An exposed phenylalanine on a helix of the target gave this site its character: three phenylalanines of the starting binder converged on it. The target was the hemolysin-type calcium-binding repeat family protein from Rhodobacter capsulatus. The structures and the rankings were both computed; no binding was measured, so every statement about affinity is a prediction.

Target sequence: MRGFPFFQINLLDLFKALKVNVLDNSDNRLSAGADSDFVLGLGGADSLAGNDGNDTLLGGTGNDLLLGGAGTDRIDGGAGNDEIYGGKDADRLFGGSGSDTLSGDFGADTLSGGTGRDTFVFVARTADATDVITDFAFGETIQLKGFSGHASYETVNGNDVAVSIDGHVIALLEDAAGRVSDATFTYV

Starting binder sequence: DESFKEEDFEEYFKSEELREIFLEHIEEQGRKLGIPEDVLEKVREIIFDDGLSAKEKLKKIKKAFNQ

Predicted complex (target, then binder):
Amino acid sequence: MRGFPFFQINLLDLFKALKVNVLDNSDNRLSAGADSDFVLGLGGADSLAGNDGNDTLLGGTGNDLLLGGAGTDRIDGGAGNDEIYGGKDADRLFGGSGSDTLSGDFGADTLSGGTGRDTFVFVARTADATDVITDFAFGETIQLKGFSGHASYETVNGNDVAVSIDGHVIALLEDAAGRVSDATFTYV
Amino acid sequence: DESFKEEDFEEYFKSEELREIFLEHIEEQGRKLGIPEDVLEKVREIIFDDGLSAKEKLKKIKKAFNQ
Repeated sequence: MRGFPFFQINLLDLFKALKVNVLDNSDNRLSAGADSDFVLGLGGADSLAGNDGNDTLLGGTGNDLLLGGAGTDRIDGGAGNDEIYGGKDADRLFGGSGSDTLSGDFGADTLSGGTGRDTFVFVARTADATDVITDFAFGETIQLKGFSGHASYETVNGNDVAVSIDGHVIALLEDAAGRVSDATFTYV
Repeated sequence: DESFKEEDFEEYFKSEELREIFLEHIEEQGRKLGIPEDVLEKVREIIFDDGLSAKEKLKKIKKAFNQ
């Protein structure tokens, strides 16, 4: 019995069988299935949703909207001003270059804004674990939605900053001592 | 018709990290499809061959799966 289901498969059909989605340089919308998918948006302002499964979403160039969904996802906005939502479970979010908005949502997520002035969003209803922000830079913003109190922050582990609100540590900002002030936080 | 050009992969295949993530995905899906490990190892060799353009890599990957 042969291990591969097709004889003389072309590249497009091979990628479909392997759950690899390669889009084009126009503005695309893709909602992937329940399986683990690999999605390359390329250029254009794309809207990509992984749904269930452990997905990899690459926005490419342009201002992209990227939704991981459920599962352990890896999401890279690329170049442009991107909006990235991890969804459920532990996700890895990379903004890239430009002014990006990153929200881990449920789970213990790892967030990297990259270059540019990025915004990290925490929502009270989904802030159920401590996220890690690996490259928080001076002048970047943490947006707090639906919390009743105000954030506090303290230097821990020598040079990291732990951010707490409503009795919980919601974020650890790696190597961010001196980069966080009251002006870092916005409340909505 | 194809919705992409092979050249569009050049930027993605320059990143060692993205090549590894792409390969891990291919290996996971290939194993579910029953693709032999020696085919998947050949695909790894192709992806990490810096002497090949993205177009050449994709052509060789297609050939490896059609054996």

That target residue was Phe15, met by binder Phe4, Phe9 and Phe22. Around it lay target Val20, Val22, Phe38 and Leu40, a greasy strand surface, with Arg74 and the polar backbone of Lys19 and Ser36 nearby. The binder's fourth helix covered target Asn10, Leu11, Leu14 and Leu18. Each design below was made from the best design so far and compared with it.

Design 1: Ile21 to Tyr, Glu28 to Asp

These substitutions, both on binder helix 2, were predicted to be harmless, ranking about level with the starting design, which stayed the reference. Ile21 had packed on target Thr56 and Arg74; Tyr21 kept Arg74, added a hydrogen bond to it and lost Thr56. Residue 28 had little contact before and none after. The new polar contact may have offset the lost packing.

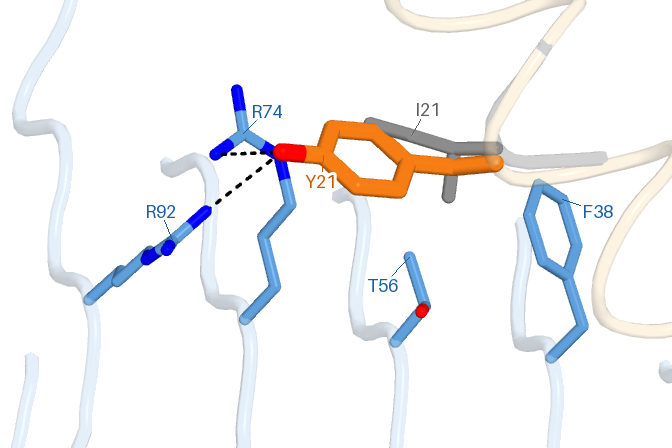
Binder Ile21 to Tyr, with target Phe38, Thr56, Arg74 and Arg92; the old side chain is gray, the new one orange and the target's residues blue. These views use one predicted model apiece and draw its polar contacts as dashes; only those that persist from model to model count as bonds in the text.

Design 2: Glu6 to Arg, Asn66 to Thr

This pair ranked worse, and the starting design was kept. In the binder's C-terminal loop, the Asn66 side chain had hydrogen-bonded to the backbone of target Gln8 and Ile9; Thr66 only grazed that loop. Glu6, on helix 1, had made little contact, and Arg6 made none that lasted. Loss of the Asn amide probably contributed, although Phe4 also lost its packing on target Phe15.

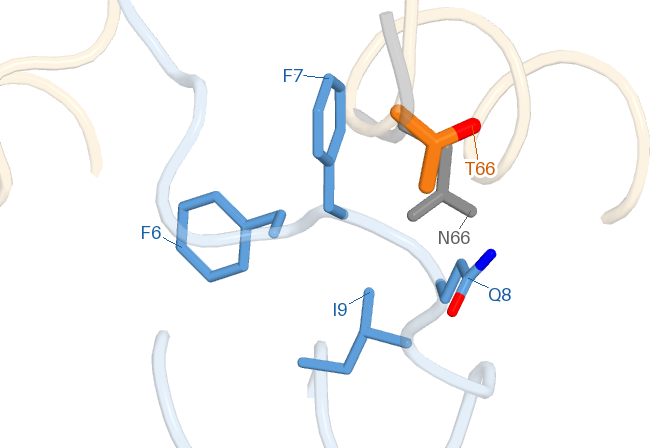
Binder Asn66 to Thr, with target Phe6, Phe7, Gln8 and Ile9.

Design 3: Phe22 to Tyr, Ile26 to Met

The two helix 2 substitutions were predicted to bind worse and were not carried forward. Phe22 had packed on target Phe15, Val20 and Phe38. Tyr22 held Phe38 and reached Leu40 but gave up Phe15 and Val20, while Met26 still packed on target Leu18, as Ile26 had. A polar hydroxyl may have been poorly suited to so greasy a patch.

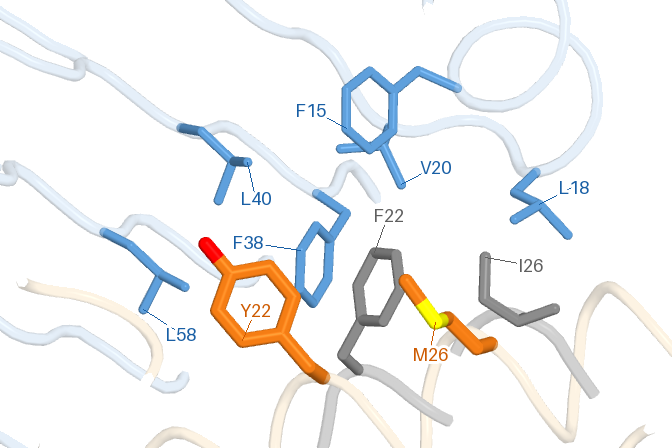
Binder Phe22 to Tyr and Ile26 to Met, with target Phe15, Leu18, Val20, Phe38, Leu40 and Leu58.

Design 4: Ile35 to Met, Leu58 to Ala

Again the starting design held its place, as this combination was predicted to bind more weakly. Met35, in the loop after helix 2, gained packing on target Phe6 and Leu18 where Ile35 had no steady partner. On helix 4, however, Leu58 had packed on target Leu11, and Ala58 scarcely met it. Contacts from neighboring Lys62 and Phe65 also thinned. The smaller side chain probably left too little hydrophobic surface against Leu11.

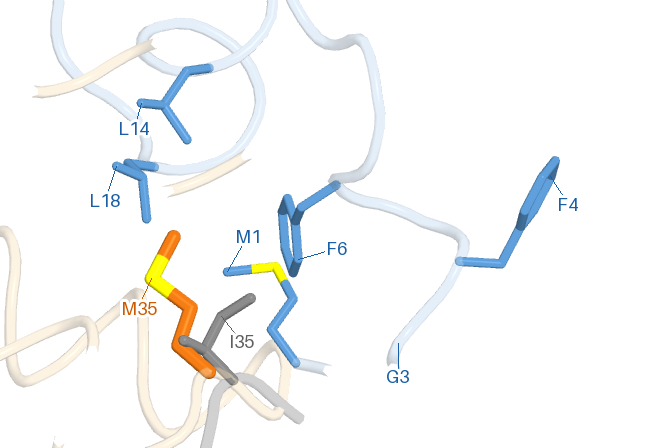
Binder Ile35 to Met, with target Met1, Gly3, Phe4, Phe6, Leu14 and Leu18.

Design 5: Gln29 to Ile, Ile35 to Thr

Predicted to be strongly harmful, this pair was dropped. Gln29, on helix 2, had packed on target Leu18 and Lys19, and its side chain had hydrogen-bonded to the backbone of Ser36. Ile35 had no steady contact. The new complex could not be modelled reliably, so its contacts could not be read. One plausible factor was the loss of Gln29's polar amide, which Ile cannot replace.

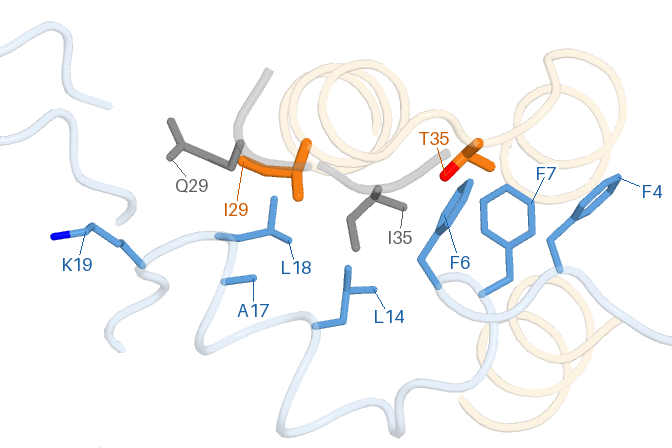
Binder Gln29 to Ile and Ile35 to Thr, with target Phe4, Phe6, Phe7, Leu14, Ala17, Leu18 and Lys19.

Design 6: Asp8 to Gly, Tyr12 to Phe

Both helix 1 substitutions together were predicted to be harmless: the ranking barely moved, and the starting design remained the reference. Asp8 had packed on target Leu42, which Gly8 hardly reached. Tyr12 had packed on target Leu40, Leu42 and Leu58; Phe12 exchanged Leu42 for Phe38. The aromatic ring, which both residues share, probably did most of the work at position 12.

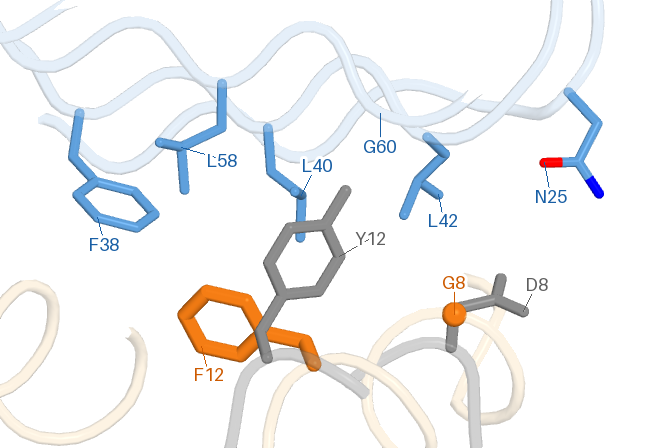
Binder Tyr12 to Phe and Asp8 to Gly, with target Asn25, Phe38, Leu40, Leu42, Leu58 and Gly60.

Design 7: Glu17 to Ser, Leu58 to Tyr

This design ranked far worse and was set aside. Glu17, on helix 2, had formed a salt bridge with target Arg74, which Ser cannot do; Leu58 had packed on target Leu11. With no dependable model of the new complex, the contacts did not show which substitution did the damage.

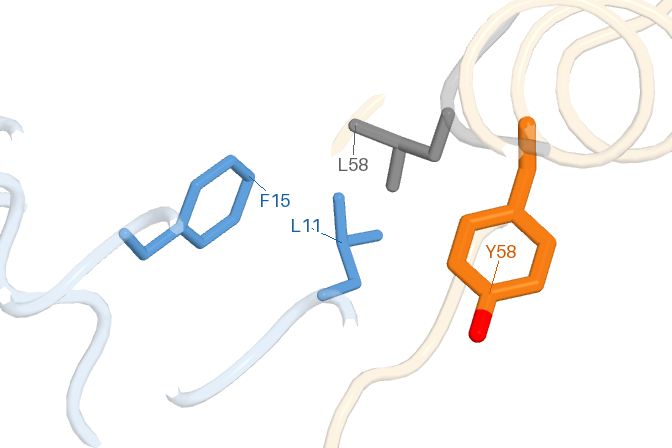
Binder Leu58 to Tyr, with target Leu11 and Phe15.

Design 8: Glu2 to Pro, Phe22 to Trp

Here the pair was predicted to bind better, and Pro2 and Trp22 were carried forward. Trp22 kept Phe22's packing on target Phe15, Val20 and Phe38 and added Leu40, perhaps because its ring system is larger. Pro2, in the N-terminal loop, only brushed target Leu12. Asp8 gained a hydrogen bond to target Asn25, while the Glu17 salt bridge and Ile21's packing on Arg74 disappeared.

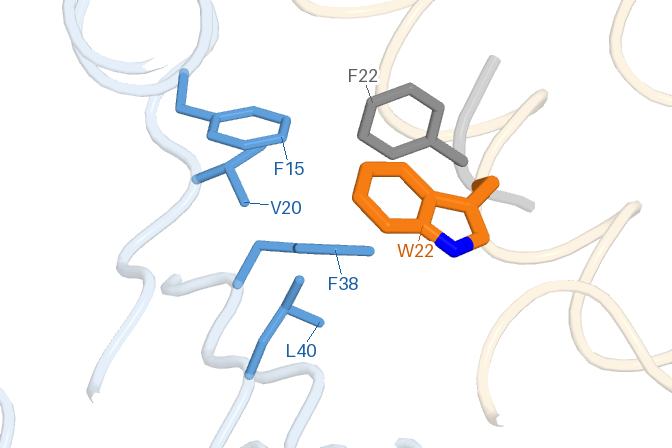
Binder Phe22 to Trp, with target Phe15, Val20, Phe38 and Leu40.

Design 9: Phe9 to Leu, Trp22 to Phe

Position 22 returned to its original residue alongside a change on helix 1, and the result ranked better still. It became the best design so far, with Pro2 retained. Leu9 only lightly touched target Val22, Leu40 and Leu42, and it lost Phe9's packing on Phe15. Phe22 gave up Leu40 but held Phe15, Val20 and Phe38. Ile21 packed on Arg74 again, and His25 on Lys19 and Asp37. Two smaller side chains may have let these neighbors settle, though the contacts do not settle the matter.

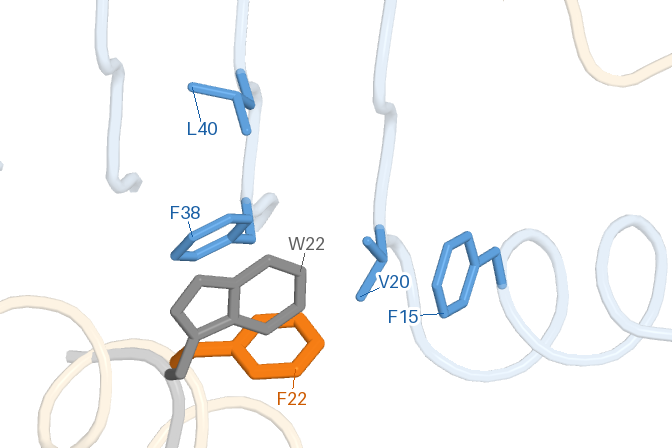
Binder Trp22 to Phe, with target Phe15, Val20, Phe38 and Leu40.

Design 10: Leu58 to Ala, Gln67 to Arg

The combination was predicted to bind far more weakly, leaving the previous best in place. Ala58 nearly lost target Leu11, as it had beside Met35. Gln67, at the C-terminus, had only skimmed the target's N-terminal residues, and Arg67 found no steady partner. Asp8, Lys62 and Phe65 also lost contacts. Reduced hydrophobic bulk at position 58 was again a likely contributor.

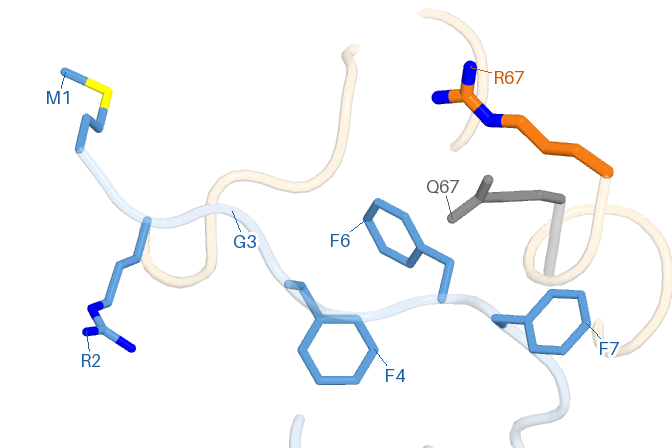
Binder Gln67 to Arg, with target Met1, Arg2, Gly3, Phe4, Phe6 and Phe7.

Design 11: Ile35 to Leu, Gln67 to Lys

This pair ranked worse, and neither substitution was kept. Leu35 packed on target Phe4 instead of Phe6, one aromatic partner for another. Lys67 lightly touched only target Arg2, whereas Gln67 had also brushed Met1, Phe6 and Phe7. Placing a positive charge near Arg2 may have been unfavorable.

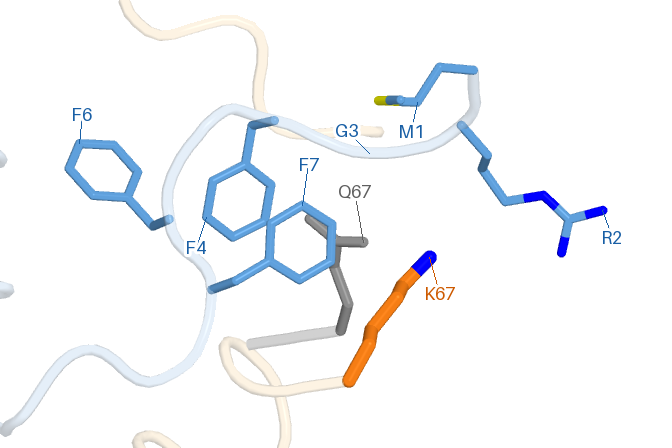
Binder Gln67 to Lys, with target Met1, Arg2, Gly3, Phe4, Phe6 and Phe7.

Design 12: Phe4 to Ser, Gln29 to Leu

Both substitutions were rejected together, being predicted to bind far worse. Phe4, in the N-terminal loop, had packed on target Phe15 and Val22; Gln29 had packed on Leu18 and Lys19 and hydrogen-bonded to the backbone of Ser36. No trustworthy arrangement of the complex emerged. Small, polar Ser could hardly replace Phe's hydrophobic surface, but the share owed to Leu29 is unknown.

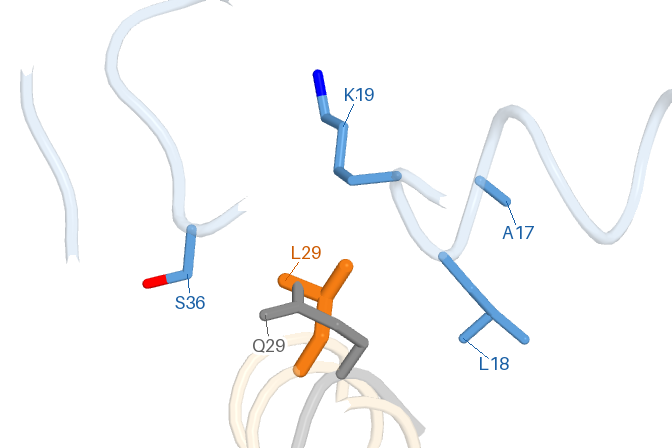
Binder Gln29 to Leu, with target Ala17, Leu18, Lys19 and Ser36.

Design 13: Asp8 to Glu, Leu18 to Asn

A large drop in ranking followed, so the best design so far was unchanged. Glu8 kept its packing on target Leu42 but lost the hydrogen bond to Asn25. On helix 2, Leu18 had packed on target Leu58, and Asn18 had no steady contact. Putting a polar side chain against a leucine was probably unfavorable. New packing by Tyr12 and Leu58 did not compensate.

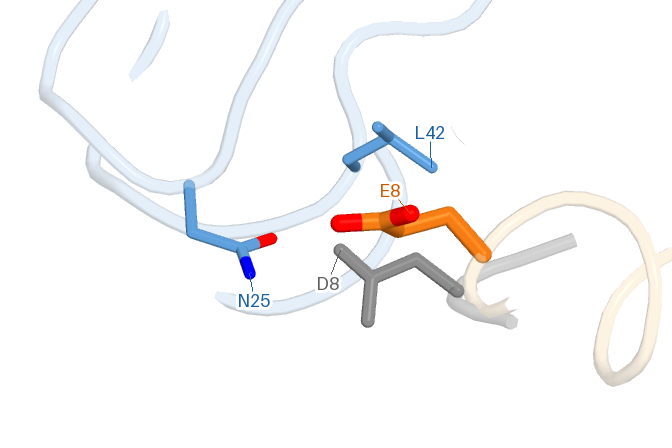
Binder Asp8 to Glu, with target Asn25 and Leu42.

Design 14: Val39 to Trp, Phe65 to Trp

The two tryptophans were predicted to be severely harmful and went no further. Trp39, on helix 3, gained packing on target Leu14 where Val39 had none. On helix 4, Phe65 had packed on target Phe6, Leu14 and Leu18; Trp65 kept only Leu14 and added Ile9. Contacts from Gln29, Lys62 and Asn66 were lost too, perhaps because the added bulk disturbed the fit.

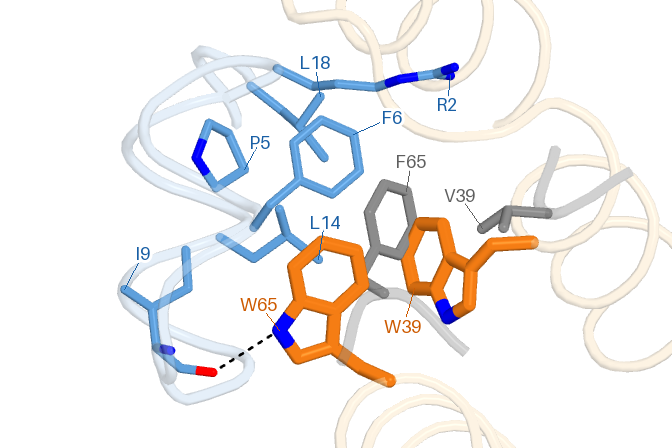
Binder Phe65 to Trp and Val39 to Trp, with target Arg2, Pro5, Phe6, Ile9, Leu14 and Leu18.

Design 15: Asp1 to Val, Leu33 to Pro

Ranked far worse, this pair also left the best design so far standing. Leu33, on helix 2, had packed on target Ala17, a contact Pro33 lost. Val1 made no steady contact, though neighboring Pro2 gained packing on target Leu23 and Asp24. Proline tends to disrupt helices, which may have added to the loss at position 33.

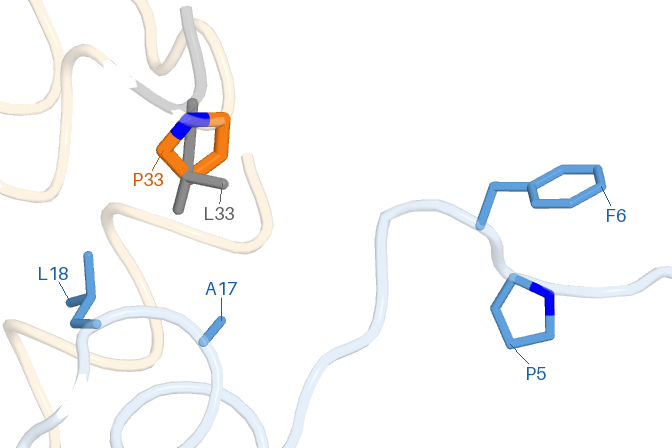
Binder Leu33 to Pro, with target Pro5, Phe6, Ala17 and Leu18.

Design 16: Tyr12 to Phe, Lys62 to Asn

Together these substitutions were predicted to bind more tightly, and both were carried forward. Phe12 packed on target Phe38 and Leu40, where Tyr12 had met Leu40 and Leu42. On helix 4, Lys62 had packed on target Asn10; the Asn62 side chain instead hydrogen-bonded to the backbone of Ile9 and Leu11 and packed on Leu11. Those new polar contacts probably helped, even though Gln29 lost its hydrogen bond to Ser36.

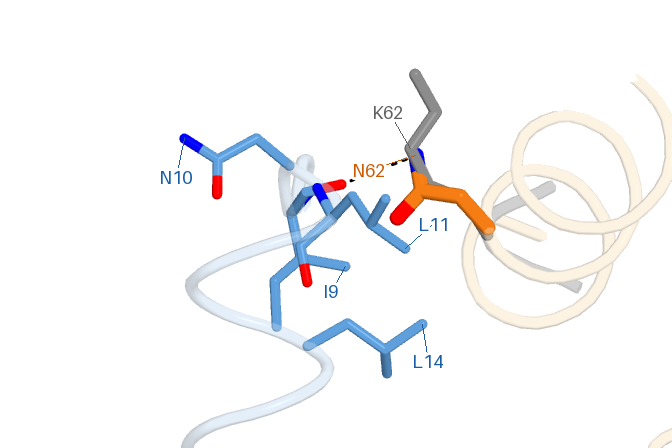
Binder Lys62 to Asn, with target Ile9, Asn10, Leu11 and Leu14.

Overall best design

Design 16 was the overall best, predicted to bind far better than the starting design. It carried Pro2, Leu9, Phe12 and Asn62, and its interface was modelled with confidence.

Final binder sequence: DPSFKEEDLEEFFKSEELREIFLEHIEEQGRKLGIPEDVLEKVREIIFDDGLSAKEKLKKINKAFNQ

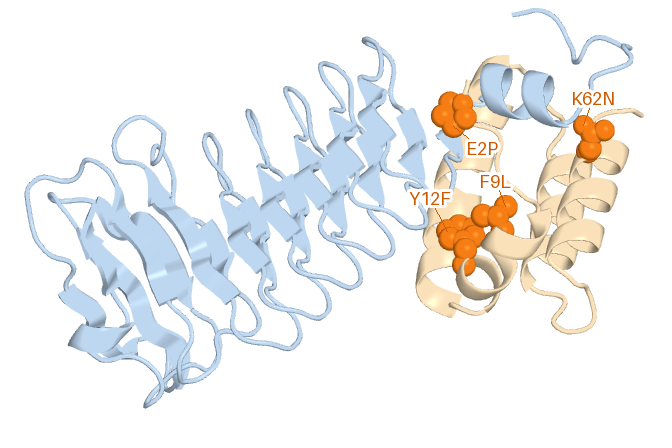
The whole final complex, with the target in pale blue, the binder in pale orange and the side chains that differ from the start as orange spheres.

What this target wants from a binder

The predictions favored a hydrophobic core on target Phe15, Val20, Val22, Phe38 and Leu40. Binder Phe4 and Phe22 supplied most of it. Phe or Trp served at position 22, whereas the design with Tyr ranked worse. Position 12 favored an aromatic ring with or without the hydroxyl, and Leu was accepted at position 9. Leucines suited positions 18, 33 and 58, facing target Leu58, Ala17 and Leu11; both designs with Ala58 lost ground, as did the one with Tyr58. Phe65 was the better choice over target Leu14 and Leu18.

Polar side chains belonged at the rim. Asn62 and Asn66 reached the backbone of the target's Ile9 region, and Gln29 was favored over Ile or Leu, although its hydrogen bond to Ser36 proved dispensable. The Glu17 salt bridge with Arg74 was also absent from the final design. The predictions advised against proline within helix 2, polar residues facing the target's leucines, and added positive charge at position 67. Most of these lessons come from paired substitutions, so the share owed to each residue remains uncertain.